Interviewer: What surface of the target does this minibinder cover? The target is a DUF2188 domain-containing protein from Wolbachia pipientis, possibly just one domain: MTMQRRSTQRQSGEGKVFIHVTPSKNDSKWHVKEIGSKDEPRVYDTKEQAVKEAERDAREKSAREDVKSHVVIHDEHGKFEVVENFESH
The 79-residue starting binder is: SYLRRIDVRTFDINKEEDIIRYMREVVGVNESQLRRILREVRKAIGGFPQTADAGTIIVIIYRDGDRVVLNVFREVEPQ

Structure prediction before any mutation:
């Protein structure tokens, strides 16, 4: 049990998280960014690395915050490829 | 729950009013929010995909050259 477990973090199953994995032509790297976040995209050398990190973030967010998360993966041309769904349970 | 794609639409990036009309019919967000989303997607430099979330309808929006592509999803709960 974490110390006082932040009961204020109790969430319903509402709210959705969208994390995009996109190529960047500026640096030939892959960017990971959550929609609505003010943070700069996280940058990875390869699509595989970016996807792995996005999936980890989505799983953690779903479990910790009791929300549904989605990883939206774009192909090397920036087009939509697939969406992966992560449940809050 | 998961997202089921129910439509894919492609618009000329210069036909903003057509995109807005469709998005208002499908998503139901207000027009000023739609224009802000489209400004982000249309940026020549640093344009980033956007998501419009209207509850059970989700639209993923990105730029493809001279076009804007919309992937429309409905959130589905397993029975």
């Amino acid at each position: 049990m974490t110390m006082q477990r932040r009961s204020t973090q109790r969430q319903s199953g509402e709210g959705k998280v969208f994390i995009h994995v996109t190529p960047s032509k500026n640096d030939s790297k892959w960017h990971v960014k959550e929609i609505g976040s003010k943070d700069e995209p996280r940058v990875y050398d390869t699509k595989e690395q970016a996807v792995k990190e996005a999936e980890r973030d989505a799983r953690e967010k779903s479990a910790r915050e009791d929300v549904k998360s989605h990883v939206v993966i774009h192909d090397e041309h920036g087009k939509f490829e697939v969406v992966e769904n992560f449940e809050s349970h | 729950s998961y997202l089921r794609r129910i439509d894919v639409r492609t618009f000329d990036i210069n036909k903003e009013e057509d995109i807005i009309r469709y998005m208002r019919e499908v998503v139901g967000v207000n027009e000023s929010q739609l224009r802000r989303i489209l400004r982000e997607v249309r940026k020549a430099i640093g344009g980033f995909p956007q998501t419009a979330d209207a509850g059970t309808i989700i639209v993923i929006i990105y730029r493809d050259g001279d076009r804007v592509v919309l992937n429309v999803f409905r959130e589905v709960e397993p029975q």

Designer: It covers a face of strands and adjoining loops. The target offers hydrophobic side chains at F18, V72, F80 and V83, histidines at H20, H70 and H74, and lysines at K16, K68 and K79. All structures and binding effects here are model predictions, not experimental findings.

Interviewer: Each step is compared with the template, the best design so far. How do you rate Y2F, F48H and P49K together?

Designer: They probably underperform the template by far. Originally, binder Y2 rests on target N85, while the loop residues F48 and P49 cover target H20 and T22. Polar replacements may suit that patch poorly, but the variant has no reliable pose, and no single substitution can be blamed.

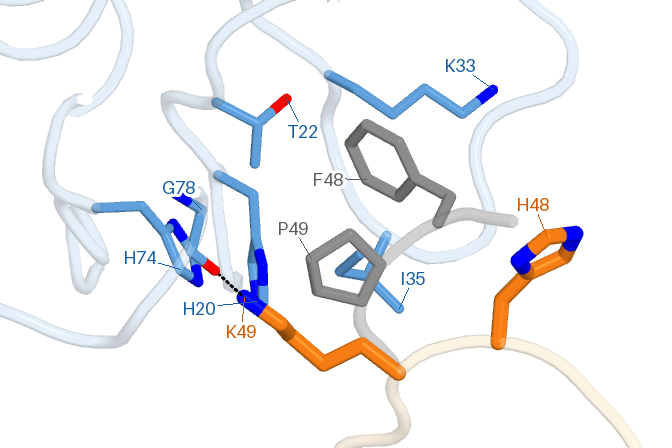
P49K and F48H near target H20, T22 and H74, with old side chains gray, new ones orange and target residues blue. Only one of the repeated predictions is pictured each time, with dashes for its possible hydrogen bonds; only those that persist from model to model count as bonds in the text.

Interviewer: Do L3Q, F48Y and Y62K leave affinity intact?

Designer: No, predicted affinity drops sharply. In the template, binder L3 touches target H70 and V83, and Y62 lies against target H74, K79 and F80. A lysine there could repel K79, though the model cannot place this variant with confidence.

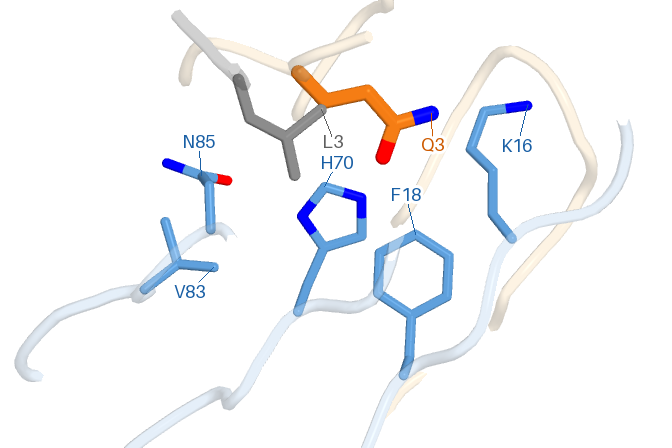
L3Q near target H70 and V83, with the variant laid onto the earlier design's pose.

Interviewer: Could T51L cost the binder some grip?

Designer: Yes, the modelled grip loosens. Binder T51, in the second strand, touches target F18 and hydrogen-bonds to target H20. Leucine keeps the F18 contact but has no hydroxyl for the bond, which likely explains the loss.

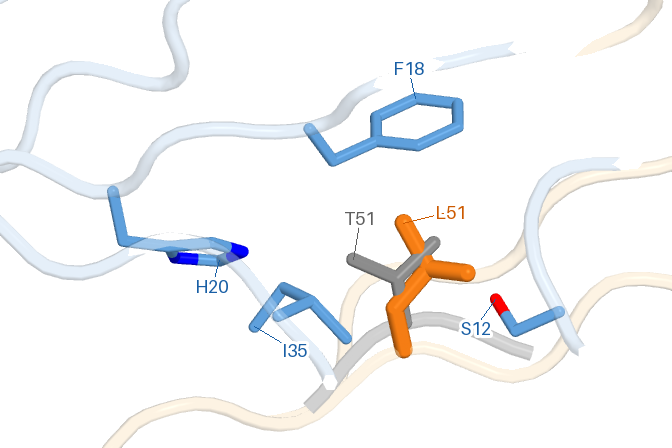
T51L near target F18 and H20.

Interviewer: Evaluate T51L combined with L3S and Y62N.

Designer: That probably falls short of the template too. Small polar residues replace the leucine and tyrosine that cover target V83 and F80. The pose is uncertain, and T51L is unfavorable alone, so their share is unclear.

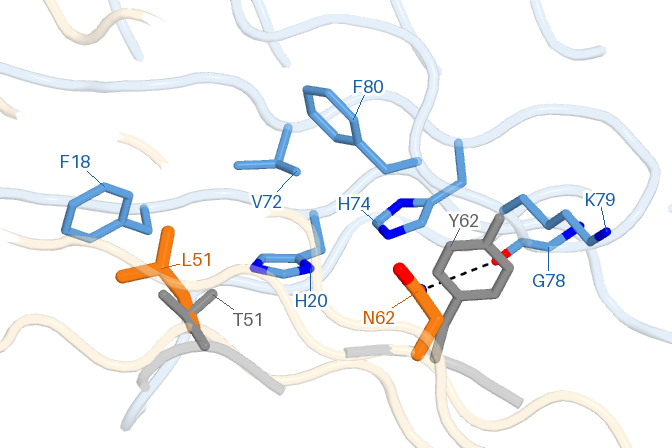
Y62N and T51L near target F18, H20, H74 and F80.

Interviewer: Does affinity survive E17S?

Designer: Predicted affinity actually rises greatly, and this becomes the template. Position 17, in the binder's first helix, makes no lasting target contact with either residue. Elsewhere, binder D53 gains contact with target F18 and a hydrogen bond to the target's K16 backbone, while binder F48 leaves the interface. The benefit seems indirect, and its cause is unclear.

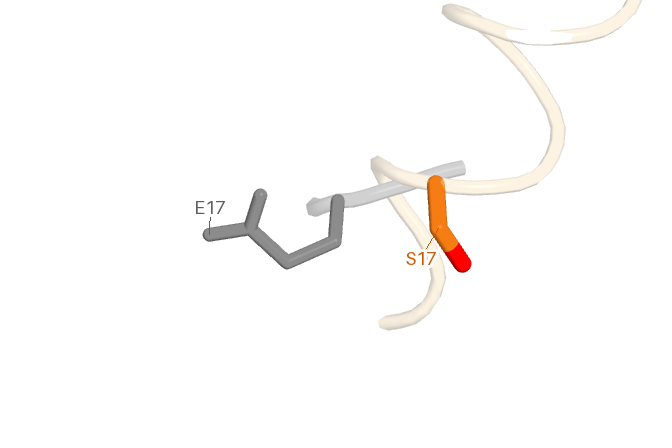
E17S, with no target residue close enough to be drawn.

Interviewer: Could T51A weaken the hold?

Designer: Yes, the predicted hold weakens. Alanine still touches target F18 but loses the bond to H20, and binder D53 slips off F18. Both a larger and a smaller nonpolar residue fare worse, which points to threonine's hydroxyl.

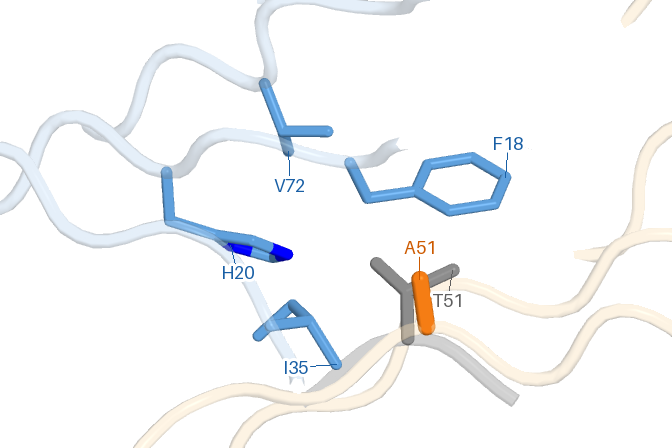
T51A near target F18 and H20.

Interviewer: How does A54L compare with the template?

Designer: It probably does far worse. Neither residue at this binder loop position keeps contact with the target. Binder F48 even regains target H20 and K33, so the contacts don't explain the drop. Leucine might strain the loop.

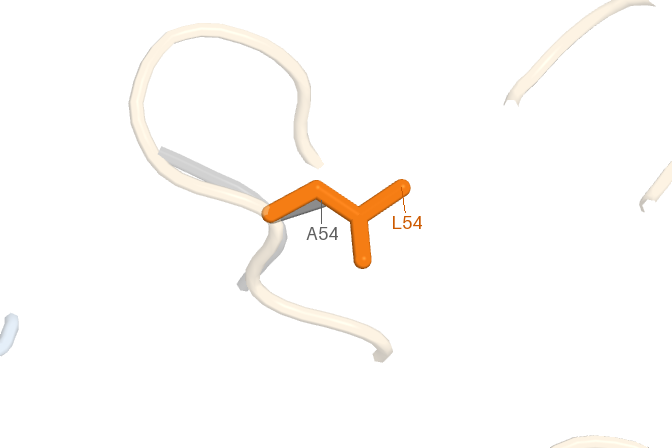
A54L, with no target residue close enough to be drawn.

Interviewer: Is affinity preserved with L3V, I58V and E75F?

Designer: No, computed affinity falls steeply. Binder E75, in the fourth strand, forms salt bridges with target K16 and K68, which phenylalanine cannot replace. The shorter valines lose target H70 at position 3 and K16 at position 58, and binder S1 and D53 lose hydrogen bonds. The missing charge is a plausible cause, but it isn't isolated.

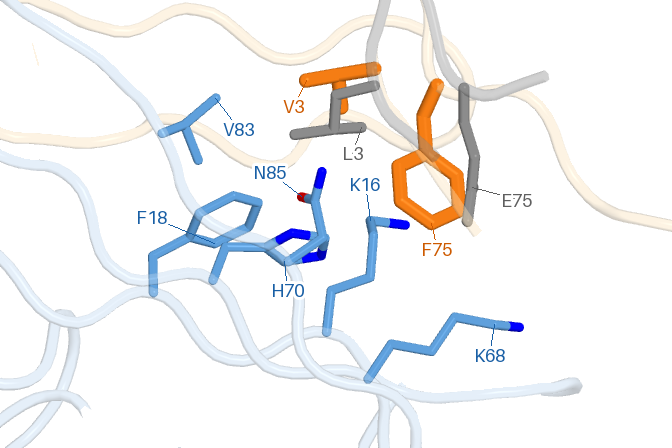
E75F and L3V near target K16, K68, H70 and V83.

Interviewer: Might Y2F, P49G and E75A loosen the grip?

Designer: Yes, considerably, in the model. Binder F2 sits closer against target N85, but glycine gives up proline's packing on target T22 and H74, and alanine loses the salt bridges. Binder S1 and D53 again lose hydrogen bonds. That echoes the previous removal of E75, though the glycine could matter too.

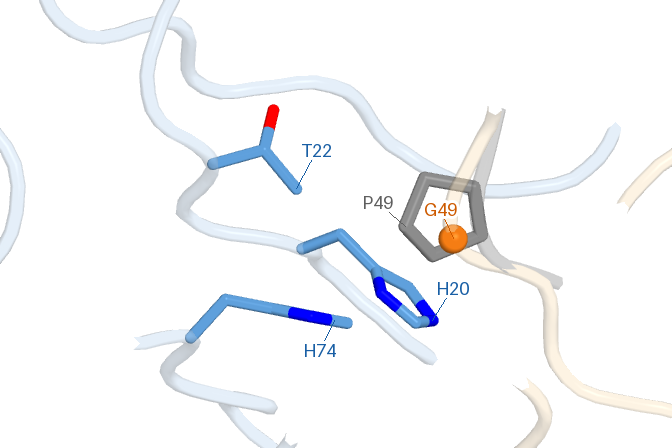
P49G near target H20, T22 and H74.

Interviewer: Assess P49L on its own.

Designer: It probably trails the template badly. Proline fits against target T22 and H74, whereas the leucine variant has no dependable pose. Since leucine is also nonpolar, I infer that the ring's shape or its restraint on the binder's loop matters.

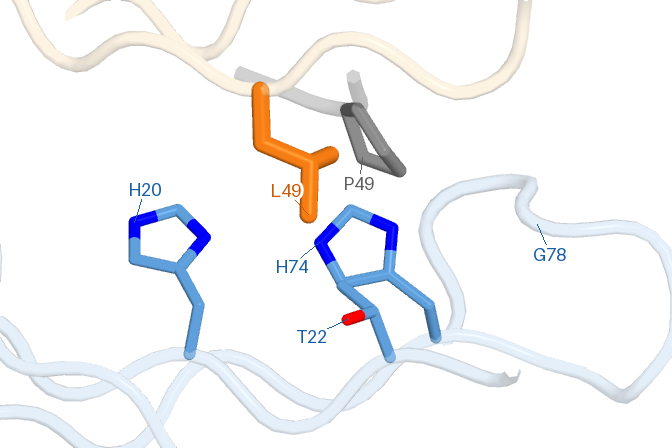
P49L near target T22 and H74.

Interviewer: Does I60L maintain affinity?

Designer: No, predicted affinity plunges. Binder I60, in the third strand, nestles against target V72 and F80. Leucine is the same size but branches farther from the backbone, which may suit the strand or the fit less well. Its placement is too uncertain to tell.

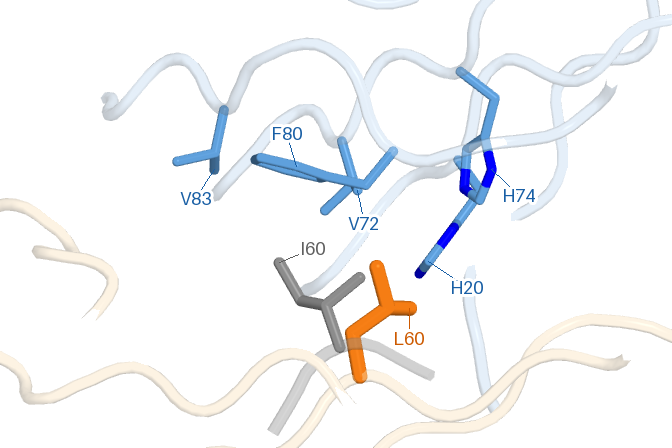
I60L near target V72 and F80.

Interviewer: Could E40H, I58V and F73L cost some grip?

Designer: No, the modelled grip tightens, and all three enter the template. Binder H40, in the second helix, brushes target I35, V58 retains target K16 and F18, and L73 leaves target F80 and only grazes V83. Binder L3 gains a backbone hydrogen bond to target N85, and binder D53 settles against K16. Smaller side chains may let the strands sit closer, but this step cannot apportion credit.

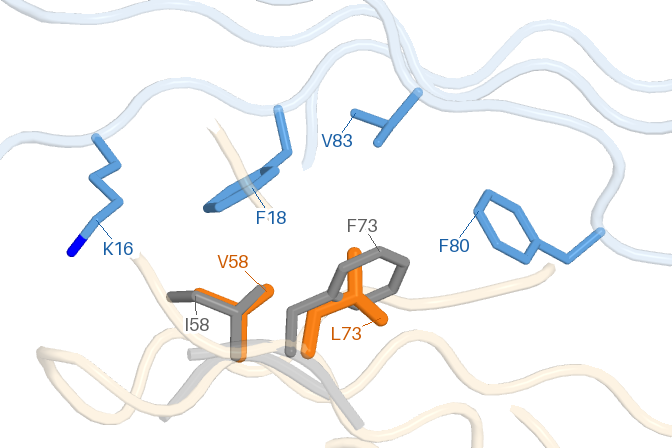
I58V and F73L near target K16, F18, F80 and V83.

Interviewer: Evaluate the reversal H40E.

Designer: It probably underperforms the template. Glutamate loses the light touch on target I35. This suggests histidine contributes to the preceding gain, perhaps because a ring suits that hydrophobic neighbor better than a charge does.

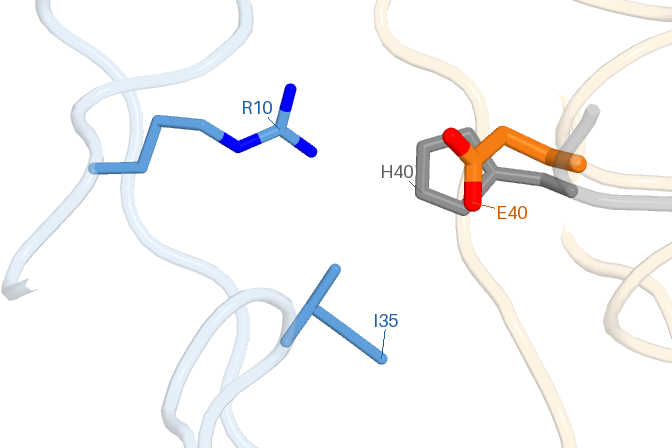
H40E near target R10 and I35.

Interviewer: Does Q50T leave affinity intact?

Designer: Predicted affinity actually increases, so the template takes T50. Both residues only skim target H20 and I35, so contacts don't explain the gain. Threonine favors strands and may steady the binder's second strand, next to T51.

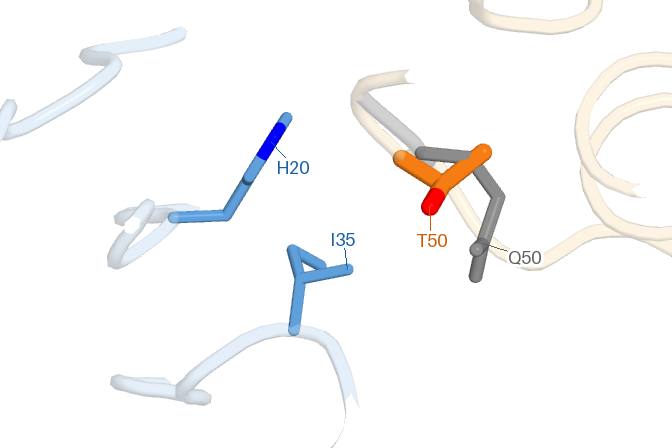
Q50T near target H20 and I35.

Interviewer: Could V58R weaken the grip?

Designer: Yes, the computed grip loosens. Arginine still touches target K16 and F18, but puts a positive charge beside that lysine, which likely repels it. Binder Y2 and L3 also lose their hold on target N85.

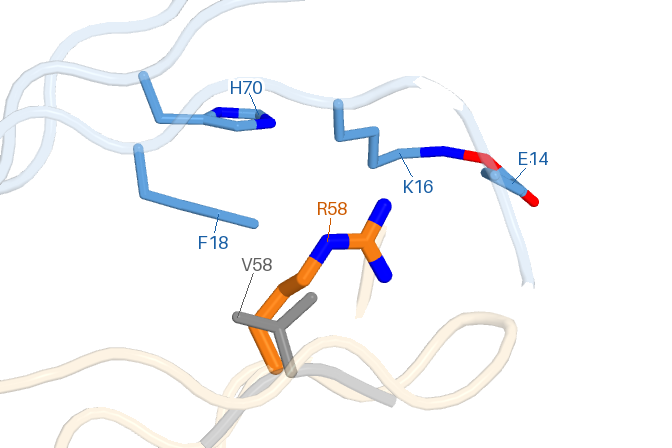
V58R near target K16 and F18.

Interviewer: How does I60M measure up?

Designer: It probably falls far below the template. Methionine keeps target V72 and F80 and also reaches F18 and V83. Yet binder S1 trades its backbone bond to target E87 for one to K68, and binder Y2 and L3 lose target N85. As with leucine, isoleucine's particular shape seems hard to replace.

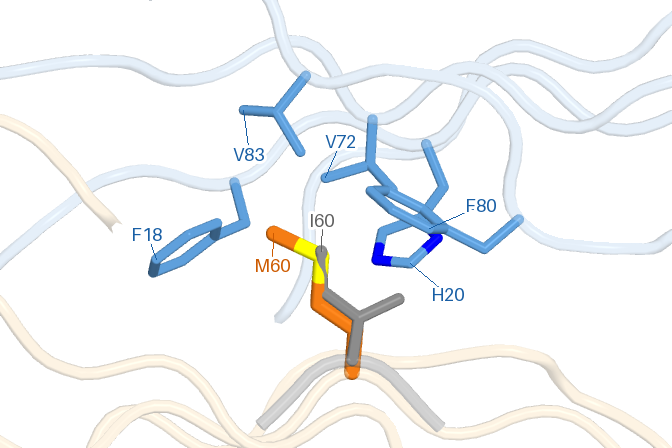
I60M near target F18, V72, F80 and V83.

Interviewer: Which design is best overall?

Designer: The one carrying E17S, E40H, Q50T, I58V and F73L. It is predicted to bind far better than the start, with a confidently modelled interface. Its sequence is: SYLRRIDVRTFDINKESDIIRYMREVVGVNESQLRRILRHVRKAIGGFPTTADAGTIVVIIYRDGDRVVLNVLREVEPQ

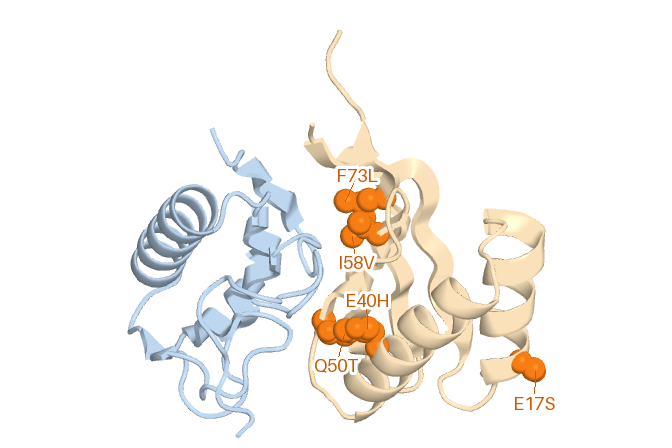
The final complex, with the target pale blue, the binder pale orange and side chains that differ from the start as orange spheres.

Interviewer: What does this target want from a binder?

Designer: The predictions favor closely fitted hydrophobic side chains on the target's strands: isoleucine at binder position 60 against V72 and F80, and a compact residue such as valine at 58 against F18. Binder L3 and Y62 extend that cover, though neither is changed alone. Threonine at 51 supplies a hydrogen bond to target H20, and proline at 49 fits against target T22.

Around these, the favored design meets target K16 and K68 with the acidic binder residues D53, E75 and E77, and holds target N85 and E87 through backbone bonds near its N-terminus. Serine at 17, histidine at 40 and threonine at 50 help despite little or no contact.

The predictions argue against positive charge beside target K16, nonpolar replacements for binder T51, leucine at binder 49 or 54, and leucine or methionine at 60, even when the new side chain touches more of the target.